Designing a minibinder against a MarR family protein

The target is a MarR family protein from Actinomycetes: MVAVERAMVRVRRRQTRRALASEAAVDPTLTALADAVEGEQQAARPCSVTSLAELLSVDQPRASRLVAKAVAAGLVRRIADQDDGRRSLLELTEAGWAHVEEVRLRRQERFAAAMRGWSAKERADFAELLTRFVDALDG

The starting binder has this sequence: GDDDDDDDDEEEEDERMIAKYAAKQALKELSSLYREGLISLSTRRKYERKARRIARRNGGEDAQFLIDLLIAAVKAASS

Structure prediction before any mutation:
């Protein structure tokens, strides 16, 4: 029954959305911002509001508002640029690091749990059918 | 009179930001699977292209959902 399958996909979308919002007393855009800051820190690149505007493909006023929200949420903090005292750099707080890691781990583990106990043939068949399904929904 | 337009633009920017984040996470996961020897370079590149395409063509939450399913398929096949 196609209608049942469509309902299951829709329910899954809503449950995924609610789980992310629940974890996030944090706006999903703040998670994306924190991830971008993490990436710059791990690459040892300076991260400023201007950097984030480019990384997130938003204009600078929007990036500035998102940074302010991320700071207020305790995910990011401003630090002085030792090489240019006229600007602030951004880095993750301990809470910011924990948040990005928690979201990543939760995403990675969700599907493995659902397939626990499946045979190799079941996994291969599911992988093929799911890829075709995603391709069809992509548009 | 552009106040309503500003709200729509901000929401659209958020949708794009979420979609790009979803694709970025997928690319990291595919890279990890490749480094662990669980998928080939050809498979990695194929699914990277699919993830990027989904992020360009879909709103943020839809893109996230479709990309998550795509990665689930790759993991199922590589287990």
């Amino acid at each position: 029954m196609v209608a049942v399958e469509r309902a299951m996909v829709r329910v899954r979308r809503r449950q995924t959305r609610r789980a992310l919002a629940s974890e996030a007393a944090v706006d999903p855009t703040l998670t994306a911002l924190a991830d971008a800051v993490e990436g710059e820190q791990q690459a040892a690149r300076p991260c400023s509001v201007t950097s984030l505007a480019e990384l997130l493909s938003v204009d600078q006023p929007r990036a500035s508002r998102l940074v302010a929200k991320a700071v207020a949420a305790g995910l990011v903090r401003r630090i002085a640029d030792q090489d240019d005292g006229r600007r602030s750099l951004l880095e993750l707080t301990e809470a910011g690091w924990a948040h990005v890691e928690e979201v990543r781990l939760r995403r990675q583990e969700r599907f493995a749990a659902a397939m626990r106990g499946w045979s190799a043939k079941e996994r291969a068949d599911f992988a093929e059918l799911l890829t075709r399904f995603v391709d069809a929904l992509d548009g | 009179g552009d106040d309503d337009d500003d709200d729509d633009d901000e929401e659209e920017e958020d949708e794009r930001m979420i979609a790009k984040y979803a694709a970025k996470q997928a690319l990291k996961e595919l890279s990890s699977l490749y480094r662990e020897g669980l998928i080939s370079l050809s498979t990695r590149r194929k699914y990277e292209r699919k993830a990027r395409r989904i992020a360009r063509r879909n709103g943020g939450e839809d893109a996230q959902f479709l990309i998550d399913l795509l990665i689930a398929a790759v993991k199922a096949a590589s287990s």

All structures and binding effects described here come from computation, and none has been measured.

1. What happens when the starting binder takes Phe65Leu and Leu66Val, both in helix 3? The modelled interface deteriorates. Position 65 leaves target Arg12 for Phe111, and the shorter Val66 keeps target Val134 but no longer reaches Leu137. The binder repositions, and its Arg53, Ile54 and Asn58 lose target Asp138. The smaller side chains may fill this surface less well, and the starting design remains the current lead.

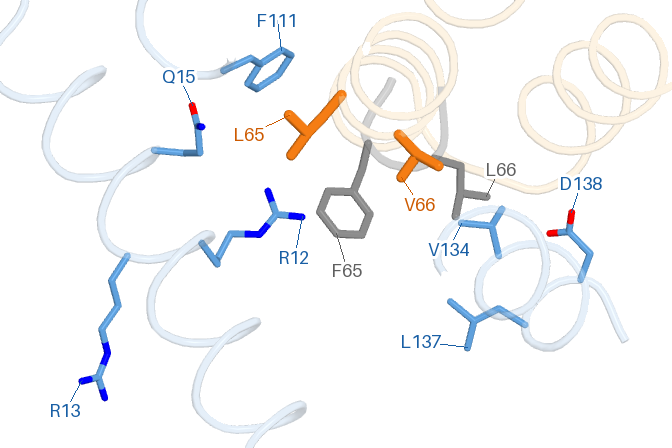
Phe65Leu and Leu66Val are shown with target Arg12, Phe111, Val134 and Leu137, with old side chains gray, new ones orange and target residues blue. Throughout, dashed lines are the polar contacts of just the one model drawn; the discussion ignores those that don't recur across predictions.

2. How does a candidate with Asp3Glu in the opening loop and Ile18Leu in helix 1 fare? It scores about level with the current lead. Neither acid at position 3 holds on to the target, and Leu18 rests against target Pro28 and Thr29 just as isoleucine does. Both swaps preserve side-chain chemistry, which probably explains the tie. Neither is adopted here.

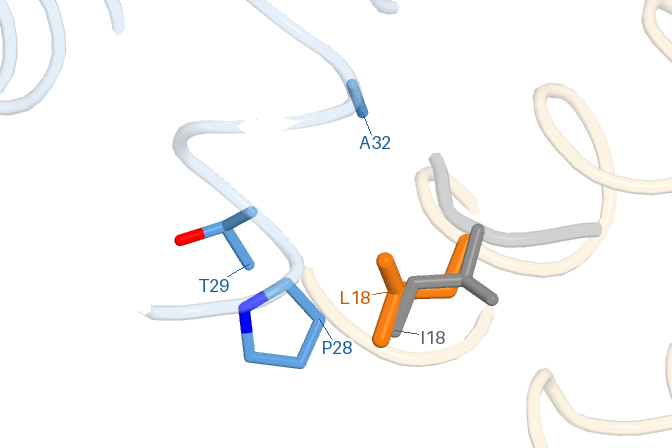
Ile18Leu is shown beside target Pro28, Thr29 and Ala32.

3. What follows from Lys24Arg in helix 1, Ala72Pro in helix 3 and Ala77Val in the tail? This candidate scores below the current lead and is dropped. Arg24 preserves the salt bridge to target Asp35, Pro72 still meets target Phe111, and position 77 only grazes the target either way. Binder Ser79, however, loses target Arg123. Proline lacks the backbone NH that a helix needs, so it may disturb the end of helix 3, though its effect is not isolated.

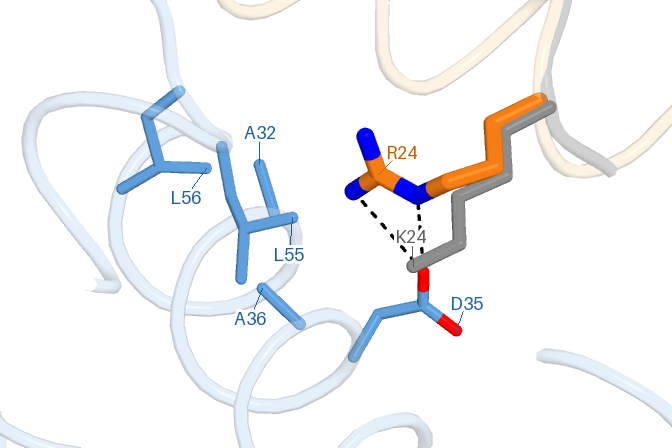
Lys24Arg is shown with target Asp35, Leu55 and Leu56.

4. What do Ile18Leu, Lys20Arg and Gln25Lys do together in helix 1? The modelled interface improves, and all three carry forward in the current lead. Leu18 keeps target Pro28 and Thr29. Where Lys20 hydrogen-bonds to target Ser57, Arg20 lies against that residue and bonds to its backbone. Lys25 turns a hydrogen bond with target Asp35 into a salt bridge, and binder Tyr21 gains hydrogen bonds to Asp35 and the Ala36 backbone. Since Ile18Leu appears in the earlier tie, the two basic residues are the likelier source of the gain, although their shares are unknown.

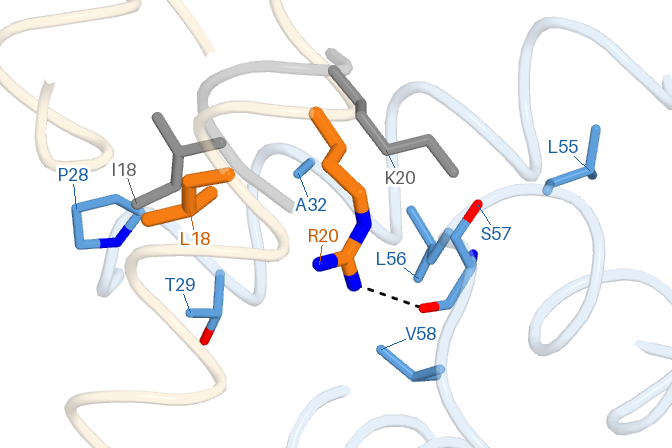
Ile18Leu and Lys20Arg are shown with target Pro28, Thr29 and Ser57.

5. Where does a candidate land with Glu10Arg in helix 1, Asn58Arg in the loop after helix 2 and Phe65His in helix 3? It scores below the current lead. Glu10 forms salt bridges with target Arg62, Arg65 and Lys69, whereas Arg10 brings a positive charge up to Arg65. His65 trades target Val11 and Arg12 for Gln15. Arg58 upgrades a hydrogen bond with target Asp138 to a salt bridge and bonds to the Leu137 backbone, but apparently cannot offset the other changes. The edits are discarded.

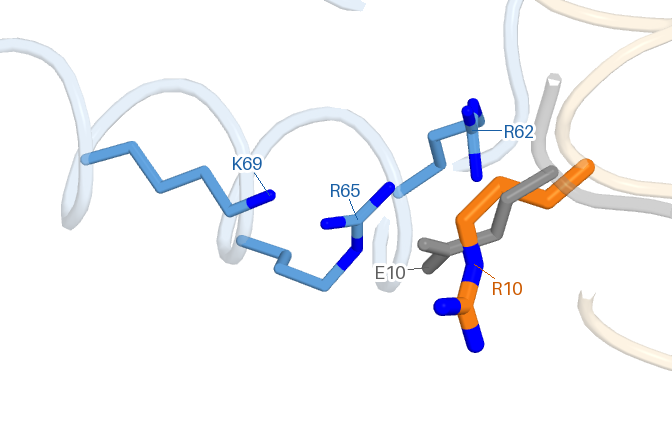
Glu10Arg is shown with target Arg62, Arg65 and Lys69.

6. What is the effect of Arg57Tyr in helix 2, Asp68Glu in helix 3 and Ala76Leu in the tail? The modelled interface deteriorates, so none is kept. Uncharged Tyr57 gives up arginine's salt bridge to target Asp138 and its hydrogen bond to the Gly139 backbone. Leu76 loses the contact that alanine makes with target Met115, while Glu68 stays paired with target Arg107. Binder Tyr47 also releases target Thr131, and binder Lys50 loses its bridge to Asp135, suggesting a looser hold along helix 2.

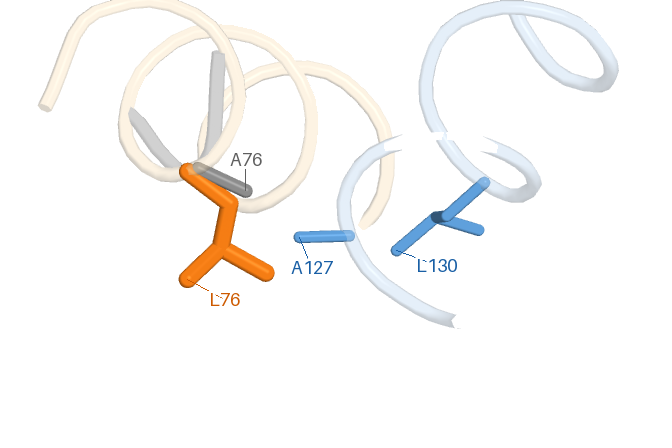
Ala76Leu is shown with target Ala127 and Leu130, with the old binder laid onto the new pose.

7. How do Asp62Glu and Phe65Trp in helix 3 perform alongside Ala76Val in the tail? The candidate scores below the current lead, which stays in place. Glu62 keeps the negative charge yet loses the salt bridge to target Arg12, so reach may matter as well as charge. The larger ring of Trp65 leaves target Val11 and Arg12 and only brushes Leu137. Val76 retains target Met115 and adds Arg123, seemingly too little to compensate.

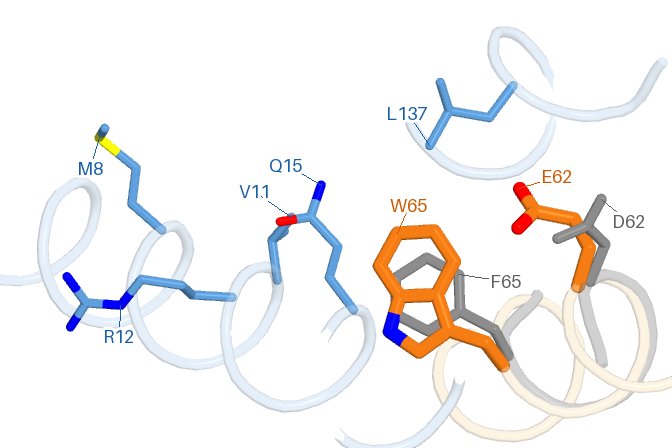
Phe65Trp and Asp62Glu are shown with target Val11, Arg12 and Leu137.

8. What comes of Met17Ile and Tyr21Phe in helix 1 with Phe65Met in helix 3? The modelled interface deteriorates sharply, and the candidate is set aside. Ile17 keeps target Leu56 and Val58 but loses Thr29. Phe21 has no hydroxyl, and the hydrogen bonds to target Asp35 and the Ala36 backbone disappear, as does binder Lys25's bridge to Asp35. Met65 retains target Val11 and Arg12 and adds Met8. The disrupted polar network around Asp35 is thus a plausible cause, though no edit is tested alone.

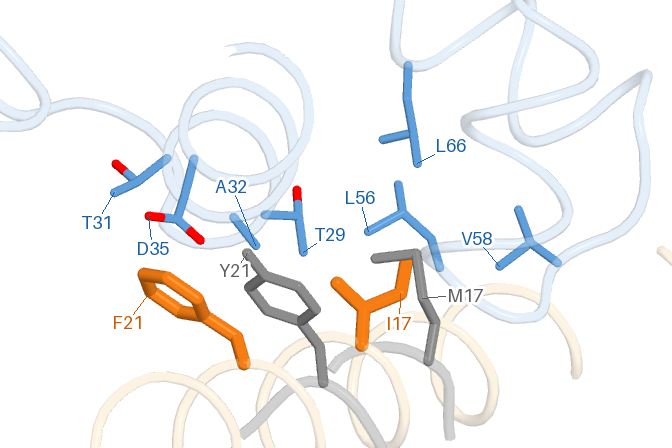
Tyr21Phe and Met17Ile are shown with target Thr29, Ala32, Asp35, Leu56 and Val58.

9. What happens with Ile54Val in helix 2 plus Asp62Glu and Gln64Leu in helix 3? The result scores below the current lead and is not retained. Val54 touches target Asp138 as isoleucine does, and position 64 stays marginal, skimming target Pro28 instead of Arg107. Glu62 again fails to pair with target Arg12. That repeated loss is the clearest suspect, even with some new packing elsewhere.

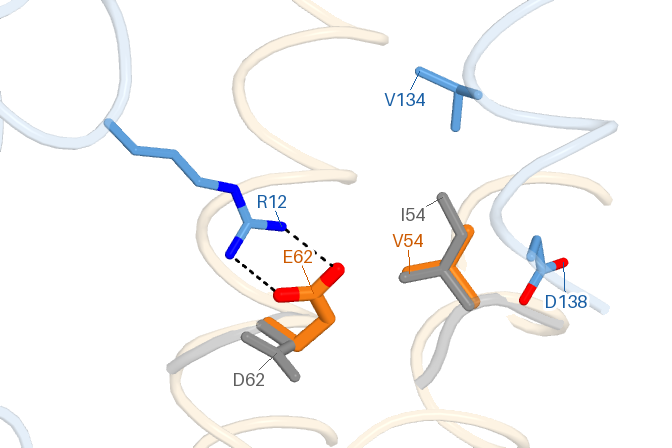
Ile54Val and Asp62Glu are shown with target Arg12, Val134 and Asp138.

10. How does the binder respond to Arg20Phe in helix 1 with Leu66Met and Ala73Leu in helix 3? Its modelled interface deteriorates, leaving the current lead unchanged. Phe20 still lies against target Ser57 but cannot hydrogen-bond to its backbone. Met66 loses leucine's contacts with target Val134 and Leu137, and binder Leu69 also leaves Val134. Leu73 adds target Phe126 to the Ala127 and Leu130 that alanine touches, but the losses appear to outweigh this extra hydrophobic contact.

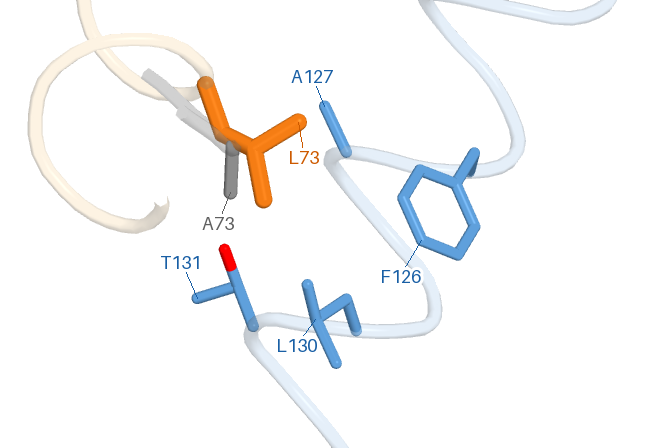
Ala73Leu is shown with target Phe126, Ala127 and Leu130.

11. What do Asp62Gln, Phe65Gly and Asp68Ile, all in helix 3, produce? They give a candidate that scores below the current lead and goes no further. Removing the two acids removes the salt bridges to target Arg12 and Arg107, although Ile68 does nestle against Arg107 and Phe111. Gly65 has no side chain to cover target Val11 and Arg12, and glycine also tends to destabilize helices. Any of these could contribute.

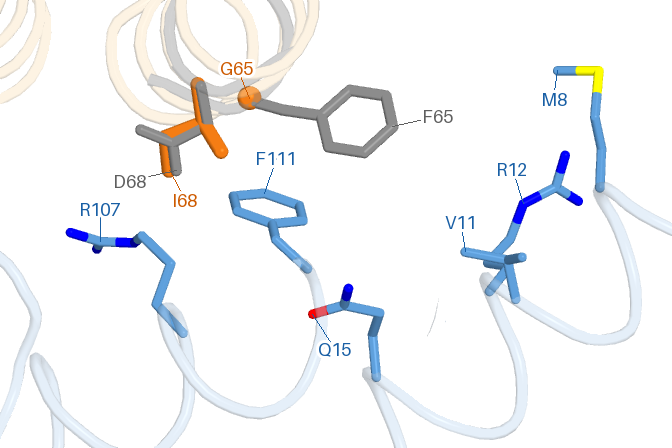
Asp68Ile and Phe65Gly are shown with target Val11, Arg12, Arg107 and Phe111.

12. What is the outcome of Lys50His and Ile54Gln in helix 2? This candidate scores above the current lead and replaces it. Lys50 touches target Thr131 and bridges to Asp135, whereas His50 sits against Val134, Leu137 and Asp138, hydrogen-bonding to Asp138 through both side chain and backbone. Gln54 gives up isoleucine's contact with Asp138. The binder settles differently: its Tyr47 gains target Val134 and the Thr131 backbone, while its Arg53 and Arg57 lose their bridges to Asp138. A ring that both packs and hydrogen-bonds may suit this mixed surface, but the credit belongs to the pair of edits.

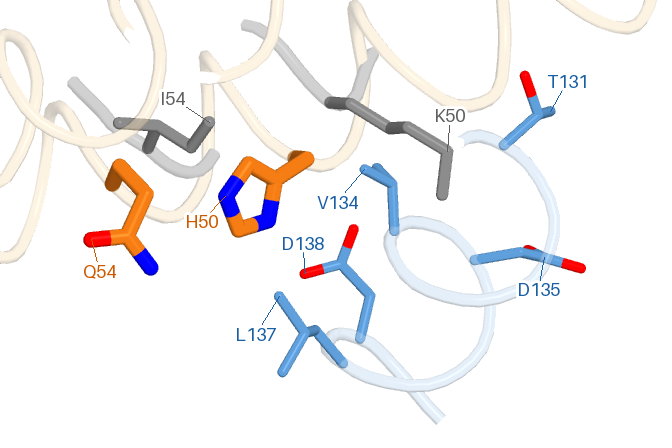
Lys50His and Ile54Gln are shown with target Val134, Asp135, Leu137 and Asp138.

13. How does a candidate fare with Asp14Asn in helix 1 and Asn58Gln in the loop after helix 2? It scores far below the current lead and is dropped. Asn14 keeps target Thr29, but the salt bridge to target Arg62 becomes a hydrogen bond. Position 58 has no lasting partner before or after. Further away, binder Lys46 loses target Asp135 and binder Tyr47 loses Val134. The missing charge may matter, although the local contacts hardly explain so large a fall.

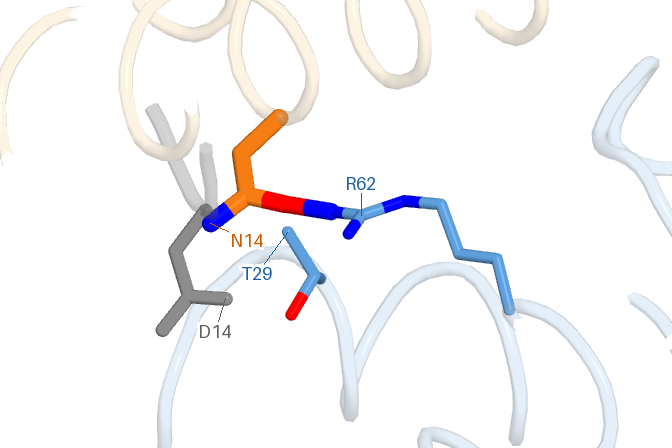
Asp14Asn is shown with target Thr29 and Arg62.

14. What about Lys46Phe in helix 2, Asn58Gln in the following loop and Lys75Glu in the tail? The modelled interface deteriorates greatly, and the current lead stands. Position 46 moves from target Asp135 to Val134, while positions 58 and 75 stay clear of the target. Binder Arg49 loses its bridge to Asp135, and binder His50 loses target Leu137 and its backbone bond to Asp138. Phenylalanine may unsettle this acidic patch, but Asn58Gln now features in two steep declines and cannot be assumed harmless.

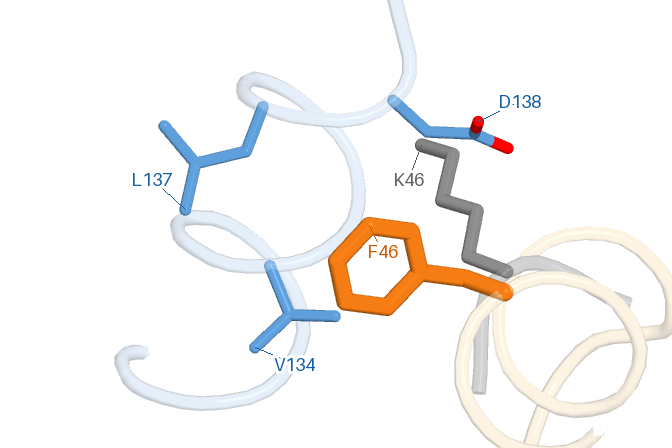
Lys46Phe is shown with target Val134, Leu137 and Asp138, with the old binder laid onto the new pose.

15. What results from Glu10Tyr and Leu18Trp in helix 1? The candidate scores well below the current lead and is discarded. Glu10 scarcely reaches target Arg62 in this lead, while Tyr10 contacts and hydrogen-bonds to both Arg62 and Arg65. Trp18 leaves target Pro28 and Thr29 for Ala32, Leu33 and Leu56. Binder Asp14 loses Thr29, binder Lys24 loses its bonds to target Glu54 and Ser57, and binder Lys25 ends up near the positive target Arg104. The bulky ring may push helix 1 out of place.

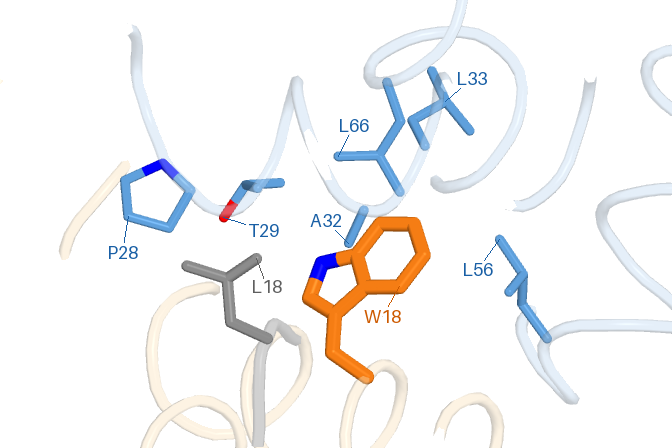
Leu18Trp is shown with target Pro28, Thr29, Ala32, Leu33 and Leu56.

16. What happens with Leu18Tyr and Lys24Phe in helix 1 and Leu70Ile in helix 3? The candidate scores far below the current lead and is not kept. Its placement on the target is too uncertain for new contacts to be read. In the lead, Leu18 meets target Pro28 and Thr29, Lys24 bonds to target Ser57 and the Glu54 and Leu55 backbones, and Leu70 is peripheral. Phenylalanine cannot make lysine's side-chain hydrogen bonds, and tyrosine may be too large at position 18, but both explanations are inferences.

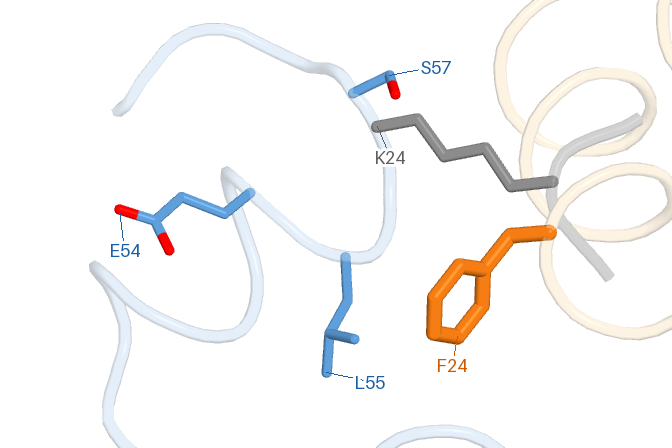
Lys24Phe is shown with target Glu54, Leu55 and Ser57.

The best design is candidate 12, which carries Ile18Leu, Lys20Arg, Gln25Lys, Lys50His and Ile54Gln. It scores far above the start, and its interface is predicted with confidence.

Its sequence is: GDDDDDDDDEEEEDERMLARYAAKKALKELSSLYREGLISLSTRRKYERHARRQARRNGGEDAQFLIDLLIAAVKAASS

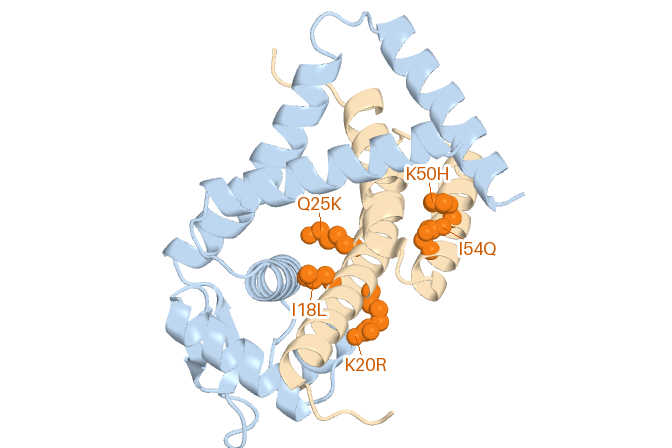
The whole final complex is shown with the target pale blue, the binder pale orange and the side chains that differ from the start as orange spheres.

In binder helix 1, the predictions favor an acid at 14 facing target Arg62, methionine at 17 against Leu56 and Val58, and a medium aliphatic residue at 18 against Pro28 and Thr29. Tyr21 and Lys25 supply a hydroxyl and a positive charge for target Asp35, while Arg20 and Lys24 donate hydrogen bonds along the target's stretch from Glu54 to Ser57.

In helix 2, they favor Tyr47 at target Thr131 and Val134, His50 at Leu137 and Asp138 in combination with Gln54, and basic residues at 46 and 49 beside Asp135. In helix 3, they favor aspartates at 62 and 68 for target Arg12 and Arg107, phenylalanine at 65 against Met8, Val11 and Phe111, and leucine at 66 against Val134. Binder Leu69, Ala72 and Ala73 complete the hydrophobic cover over target Phe111 and Met115.

The predictions argue against large aromatics at binder position 18, phenylalanine in place of the polar residues at 20, 21, 24 or 46, proline at 72, and replacing Asp14, Asp62 or Phe65. Because these edits all come in combinations, each warning is provisional.